Interviewer: The starting design is a 67-residue minibinder: SSKREEARELLAELQRLFLEVQRLVSELLRLVGDDPELARRVKEAAREFGKDFAEAYERAARFARAQ

Its target is an EthD domain-containing protein from Actinomycetes: MARTIMMVFTNPRSAEQEAEYNAWYNQVHLKELLDVPGVVAATRYRVAEGAGTTEPSHRYVALYEVEGEPAAVFGALATRTADMSMSPALDTEGAQVVFWEAIDGGSLSR

Structure prediction before any mutation:
């Protein structure tokens, strides 16, 4: 279990580009992110319909399990700029990247 | 707010702005894709920029965390 995750909150640039955005993310981008040193797993989520969420700032999040220091992982991502096929369907201006660390004792299950 | 908090905010802004740089580089490569020599030069420049950014970013992040 990774002690650190990186969450990338994004939107498609427009409703008309949402299908293109999702296809690119799932078919291209996740694989490129898994090639970044320190990134070991990737899972995407969207806002669930009818779950009481009314107006979130982002409709999608990519959750990456990462190993290593957050700054080193982001630096490694930056070194791969030439190898990234960034889609014009992605709203990069609105994107938000946050690293989260496990809290000792902060996990329970049934 | 403390100097460390201010530095963390600036580093977060740099993260966001770098994602925009990646998009612009991708767009530039798409536009010059019919010229293999120019595409190669753009890729080389992007790699060097990414390496320099990574080094500076990691050093700044260590400063922001330092005790």
């Amino acid at each position: 279990m990774a002690r650190t995750i990186m969450m990338v909150f994004t939107n498609p640039r427009s409703a008309e580009q949402e299908a293109e955005y999702n296809a690119w993310y799932n078919q291209v981008h996740l694989k490129e992110l898994l090639d970044v040193p320190g990134v070991v797993a990737a899972t995407r989520y969207r806002v669930a319909e009818g779950a009481g969420t009314t107006e979130p700032s982002h409709r999608y999040v990519a959750l990456y399990e990462v190993e290593g220091e957050p700054a080193a992982v982001f630096g490694a991502l930056a070194t791969r700029t030439a190898d990234m096929s960034m889609s014009p369907a992605l709203d990069t201006e609105g994107a938000q990247v946050v690293f989260w660390e496990a809290i000792d004792g902060g996990s329970l299950s049934r | 707010s403390s100097k460390r908090e201010e530095a963390r905010e600036l580093l977060a802004e740099l993260q966001r702005l770098f994602l925009e740089v990646q998009r612009l580089v991708s767009e530039l490569l798409r536009l010059v894709g019919d010229d293999p020599e120019l595409a190669r030069r753009v890729k080389e420049a992007a790699r060097e920029f990414g390496k320099d950014f990574a080094e500076a970013y990691e050093r700044a992040a260590r400063f922001a965390r330092a005790q």

How do they fit together?

Designer: All the structures and binding effects here come from computation, not measurement. On the binder's first helix, Q15 and F18 rest against target F74, while Q22 and S26 make hydrogen bonds. On its second, F53 and Y57 also meet F74, and R65 forms a salt bridge with target E69.

Interviewer: Take binder mutations S26F and E58F. S26 hydrogen-bonds to the target backbone at M84 and M86, and E58 touches target A72. True or false: this variant binds less tightly than the start.

Designer: True, it is predicted to bind less tightly. F26 meets target M86 and T92, and F58 adds target A71. Losing serine's hydrogen bonds may outweigh the extra packing.

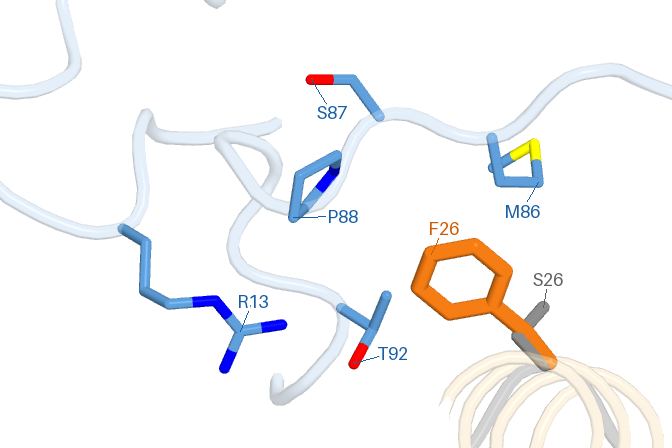
S26F near target M86 and T92, with the old binder laid onto the new pose, the old side chain gray, the new orange and target residues blue. These views use one predicted model apiece and draw its polar contacts as dashes; only those that persist from model to model count as bonds in the text.

Interviewer: Q22 hydrogen-bonds to target T81 and the L77 backbone, while A54 touches target G75. Are Q22L and A54S likely to reinforce the interaction?

Designer: Yes, the prediction is a reinforced interaction, so both carry forward. L22 lies against target T81, M84 and M86, and S54 hydrogen-bonds to the G75 backbone. Either the hydrophobic packing or the new bond could be responsible.

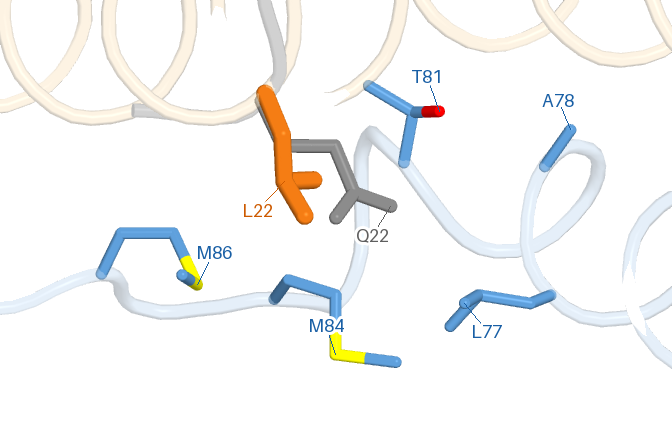
Q22L among target L77, T81, M84 and M86.

Interviewer: S26I and E58I again replace the backbone-bonding serine and the glutamate on target A72. Is this variant an improvement over the best design so far?

Designer: No, it's a predicted step backward. I26 touches target M86 and T92, and I58 spans target A71 and A72. Isoleucine cannot replace serine's hydrogen bonds either, which may explain the loss.

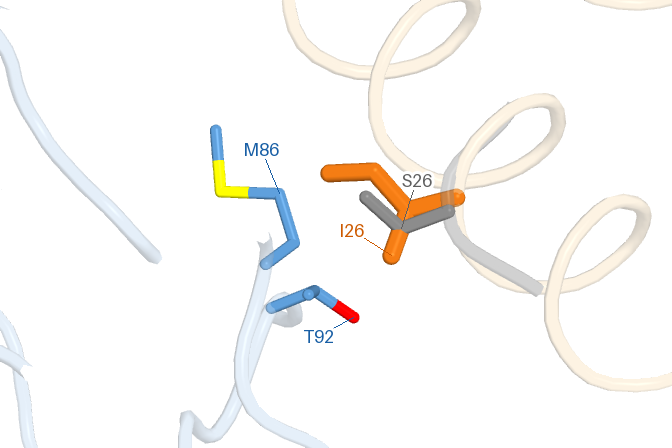
S26I near target M86 and T92, with the old binder laid onto the new pose.

Interviewer: R30 now bonds to the target's M86 backbone and touches P88, while E58 still meets A72. True or false: R30K with E58R weakens binding.

Designer: True, computed binding is far weaker. K30 only grazes its partners, while R58 covers target A71 and A72. Lysine may be a poor substitute for arginine's broader tip, though the charge reversal at 58 could also matter.

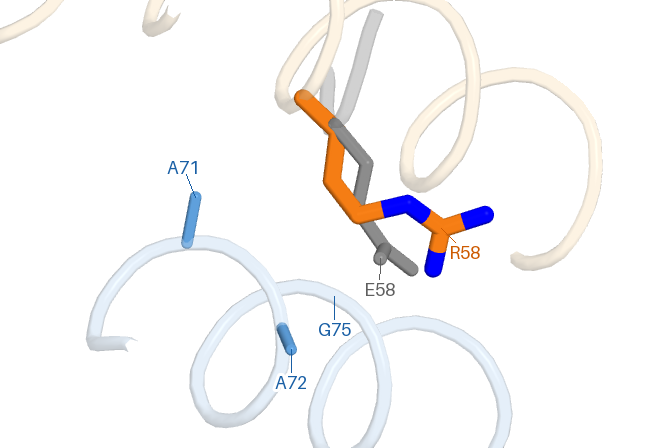
E58R beside target A71, A72 and G75.

Interviewer: Q15 touches target F74, and R23 touches target T92, near the target's similarly charged R13. Should Q15V and R23Y strengthen the interaction?

Designer: No, they are expected to undermine it. V15 keeps F74, and Y23 meets target M86, S87 and P88. The cost may lie elsewhere: binder F18 leaves F74, and R30 and S54 lose their bonds to the target backbone.

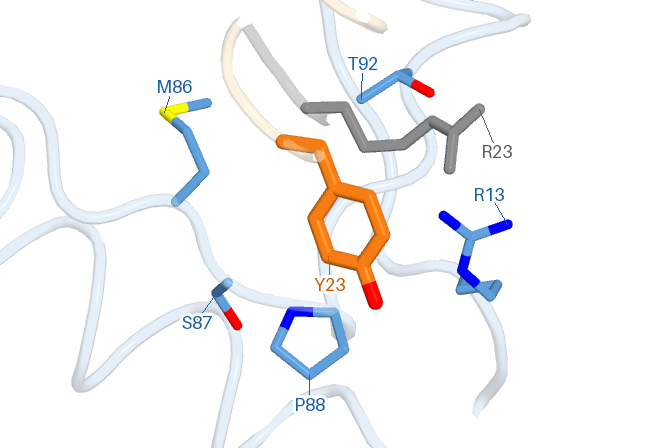
R23Y near target R13, M86, S87 and P88.

Interviewer: S26D changes the serine bonded to target M84 and M86, and Y57H the tyrosine on target A71 and F74. Is that an improvement?

Designer: No, it's a large predicted step backward. No reliable bound arrangement emerges, so contacts can't explain it. Placing a charge near backbone carbonyls and shrinking an aromatic ring are both plausible costs.

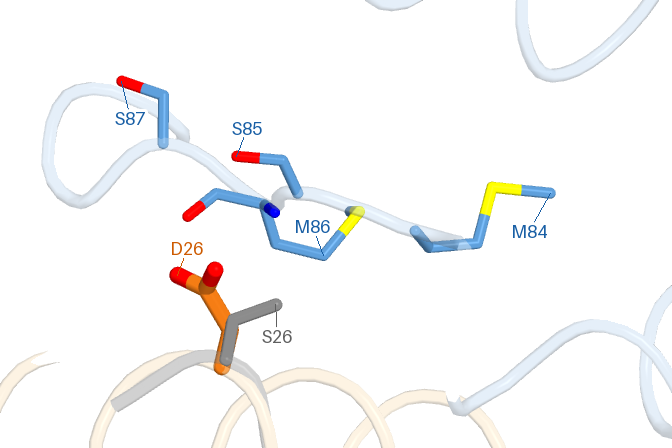
S26D near target M84 and M86, with the variant laid onto the earlier design's pose.

Interviewer: R23 still sits near target R13 and T92, while L31 has no lasting target contact. True or false: the R23G, L31E variant binds less tightly.

Designer: False; it is predicted to bind more tightly and becomes the best design so far. G23 just brushes target T92 and E93, and E31 finds no steady partner. Binder R47 gains a salt bridge with target D83. Removing bulk and repulsion near R13 may help, though neither mutation is tested alone.

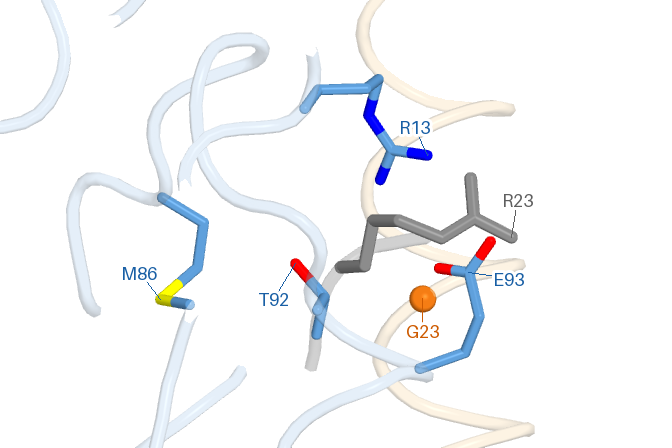
R23G near target R13, T92 and E93.

Interviewer: E20Q changes a residue skimming target E93, and R47Q the arginine paired with target D83. Is reinforcement likely?

Designer: No, the modelled interaction weakens. Q20 remains marginal, while Q47 touches target A82 and hydrogen-bonds to D83. That neutral bond probably offers less than the salt bridge.

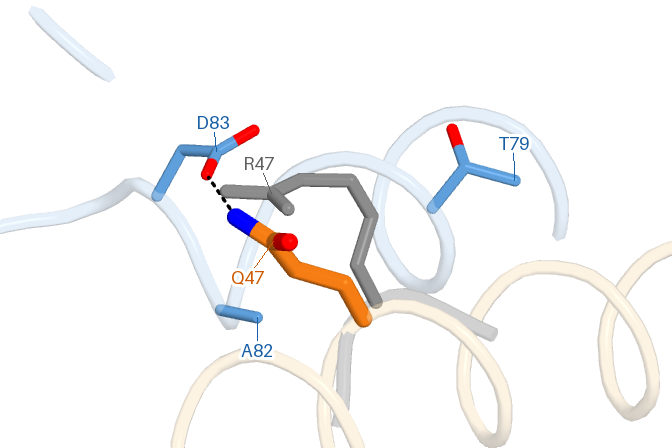
R47Q beside target T79, A82 and D83.

Interviewer: L19 rests on target A95, and A46 hardly reaches target A82. Do L19R and A46L improve on the best design so far?

Designer: No, predicted binding falls. R19 adds a bond to the A95 backbone and L46 reaches A82, but binder F18 loses target F74. A charge may suit the largely nonpolar patch at 19 poorly, or leucine may crowd position 46.

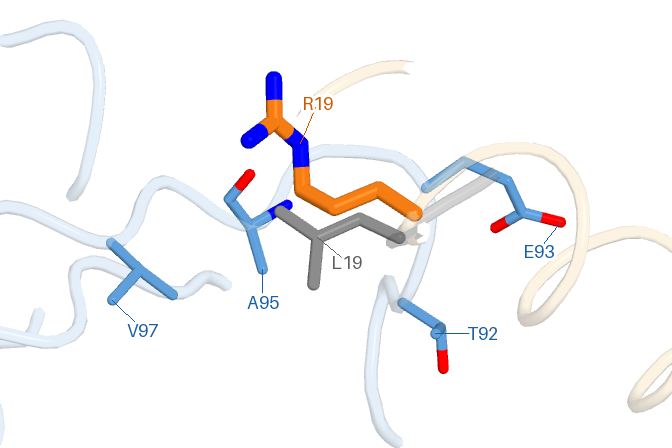
L19R near target T92, A95 and V97.

Interviewer: L19F replaces that same leucine on target A95, and K43R a lysine grazing target A82. True or false: this variant binds less tightly.

Designer: False; computed binding is roughly equal, so it isn't kept. F19 spans target F74, A95 and V97, and R43 bonds to the A82 backbone. The contacts don't explain why no gain follows.

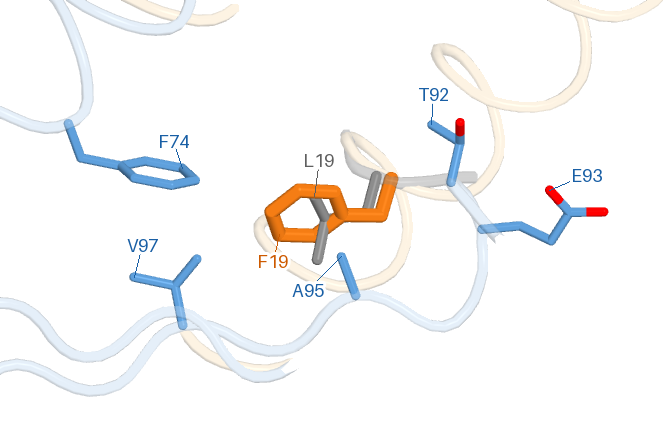
L19F among target F74, A95 and V97.

Interviewer: With L19 still on target A95 and E58 on target A72, is L19F plus E58I likely to reinforce the interaction?

Designer: Yes, reinforcement is predicted, and both carry forward. F19 again spans target F74, A95 and V97, I58 covers target A71 and A72, and binder R62 forms a salt bridge with target E69. Hydrophobic packing from both helices probably helps. Each mutation has appeared in a pair that brought no gain, so the credit belongs to the combination.

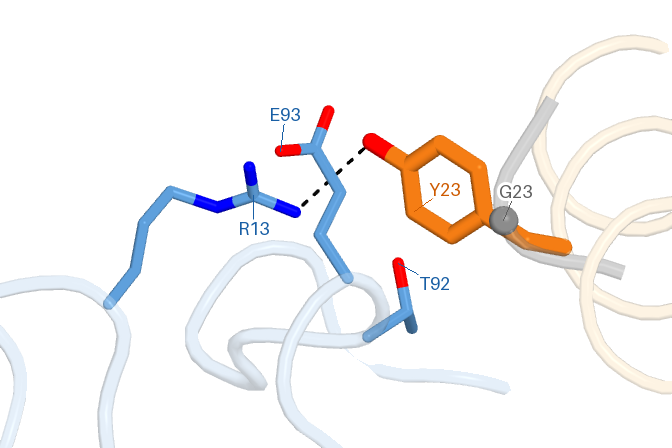
G23Y beside target R13, T92 and E93.

Interviewer: Before that pair is adopted comes G23Y with R30M, made on the design that still has L19 and E58. There, G23 brushes target T92 and E93, and R30 rests on target P88. Does that variant improve on its parent?

Designer: No, it's a large predicted step backward. Y23 hydrogen-bonds to target R13 and touches T92, but M30 has no steady partner, and binder F18 and L19 lose target T81 and A95, respectively. Bulk at 23 may disturb the helix's fit, and losing R30 may add to the cost. The best design so far is therefore the one that goes on to gain L19F and E58I.

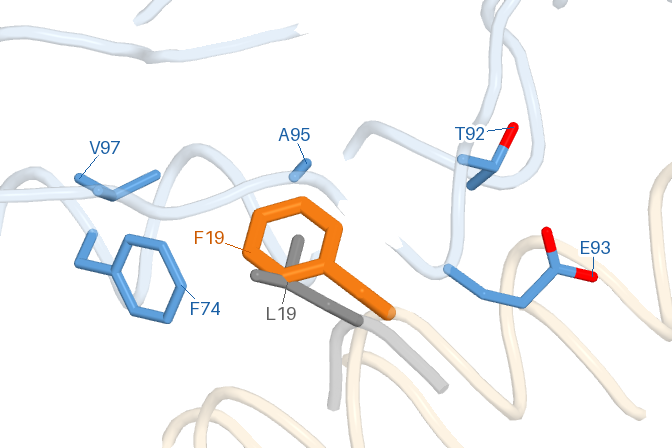
L19F with target F74, T92, A95 and V97.

Interviewer: F19 now touches target F74, A95 and V97, and G50 skims target A78 and T79. True or false: F19Y with G50V weakens binding.

Designer: True, predicted binding drops sharply. Y19 keeps those partners and V50 meets target A82, but binder L22 loses target T81 and T92. Valine may need more room than is available, or tyrosine's hydroxyl may be costly to bury.

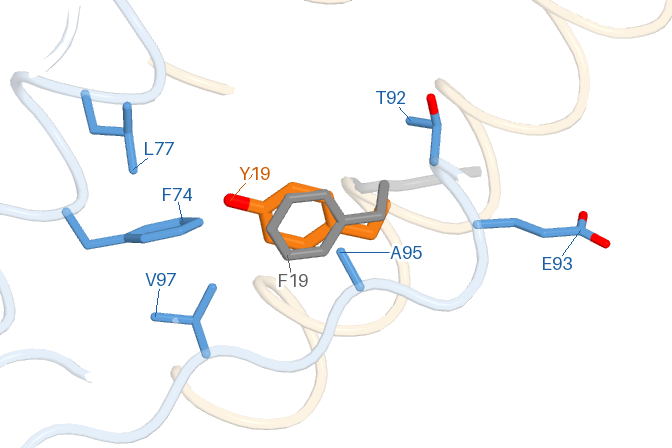
F19Y among target F74, A95 and V97.

Interviewer: R47 touches target A82 and pairs with D83, while Y57 covers target A71 and F74. Would R47H and Y57V reinforce the interaction?

Designer: No, they are expected to undermine it badly. H47 keeps A82 but loses the salt bridge, and V57 keeps both partners. Histidine's mostly neutral ring and valine's smaller surface could each contribute.

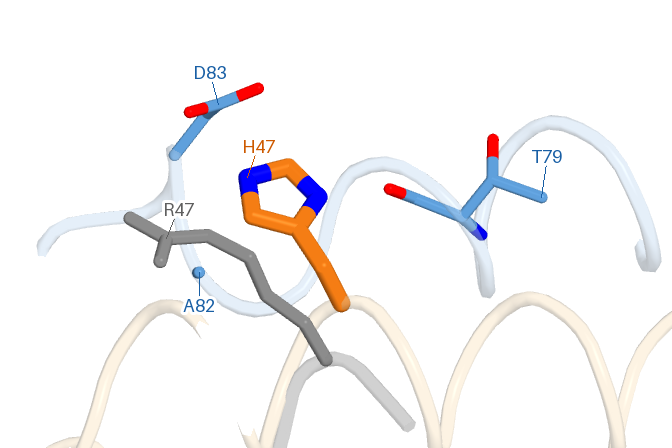
R47H beside target T79, A82 and D83.

Interviewer: Y57R replaces that ring on target A71 and F74, and R62I the arginine paired with target E69. Is this an improvement?

Designer: No, it's a major predicted setback, with no dependable placement on the target. Presumably a charge fits the nonpolar patch poorly, and isoleucine cannot make the salt bridge.

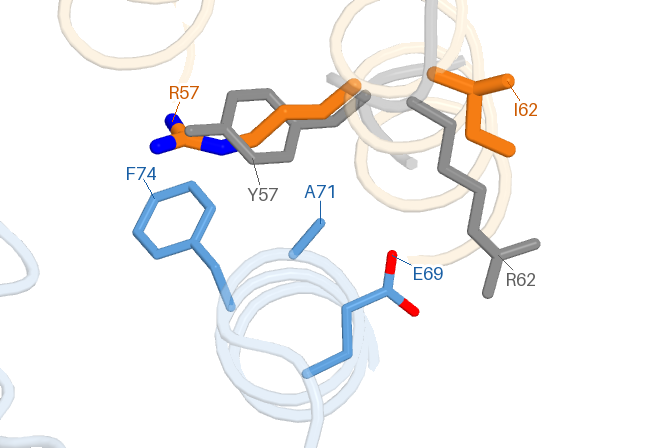
Y57R and R62I near target E69, A71 and F74, with the variant laid onto the earlier design's pose.

Interviewer: F19Q changes the ring on target F74, A95 and V97, and I58S the isoleucine on target A71 and A72. True or false: binding loosens.

Designer: True, modelled binding is much looser. Q19 keeps only A95, bonding to its backbone, and S58 has no lasting contact. One hydrogen bond apparently cannot repay the lost hydrophobic packing.

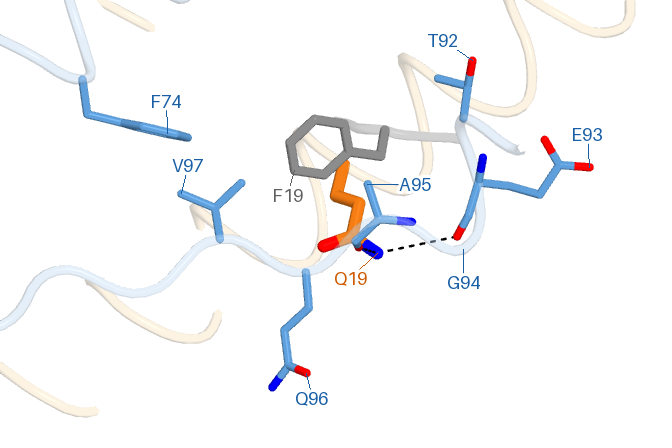
F19Q near target F74, A95 and V97.

Interviewer: F19V replaces that same ring, and A46V the alanine grazing target A82. Is a stronger interaction likely?

Designer: No, a weaker one is predicted. V46 gains target T81 and A82, but V19 touches only target T92. Valine seems too short to fill phenylalanine's place.

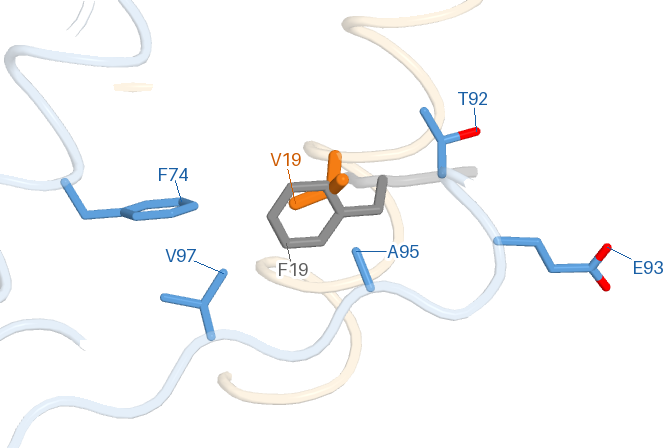
F19V near target F74, T92 and V97.

Interviewer: K51 brushes target T79, and F53 lies against target F74 and A78. Do K51P and F53L improve on the best design so far?

Designer: No, computed binding takes a large step backward. P51 remains marginal, L53 keeps only A78, and binder F19 also loses F74. Proline may distort the second helix, while leucine offers less surface than the ring.

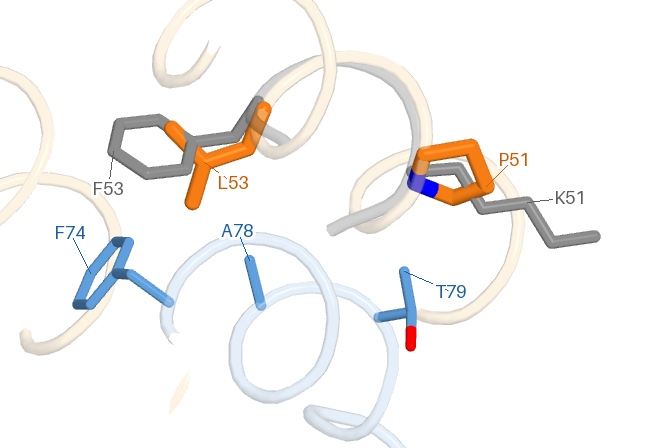
F53L and K51P beside target F74, A78 and T79.

Interviewer: Which design is best overall?

Designer: The one carrying L19F, Q22L, R23G, L31E, A54S and E58I, with a confidently modelled interface and far better predicted binding than the start: SSKREEARELLAELQRLFFEVLGLVSELLREVGDDPELARRVKEAAREFGKDFSEAYIRAARFARAQ

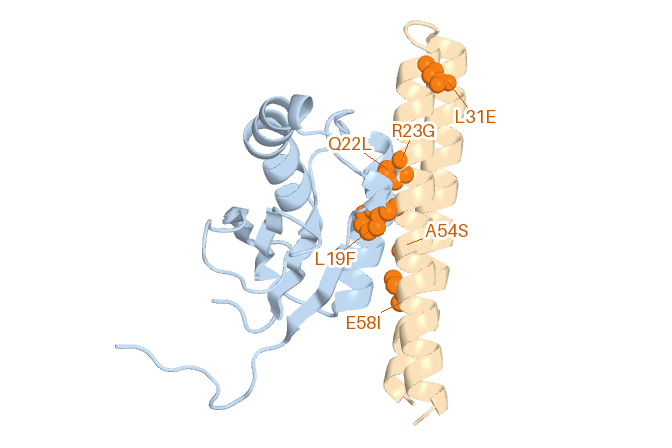
The final complex, with the target pale blue, the binder pale orange and side chains that differ from the start as orange spheres.

Interviewer: What does this target want from a binder?

Designer: The predictions favor aromatic binder residues F18, F19, F53 and Y57 around target F74, flanked by hydrophobic L22 and I58. They favor serine at 54 for the target's G75 backbone, and arginines at 30, 47 and 62 facing target P88, D83 and E69, respectively.

The mutations come in pairs, so individual preferences are inferences. Still, the predictions favor small residues at 23, 46 and 50, and keeping serine at 26, although it has no steady contact in the final model. They disfavor polar or short replacements at 19, losing the salt bridges, proline within the second helix, and replacing the rings that surround target F74.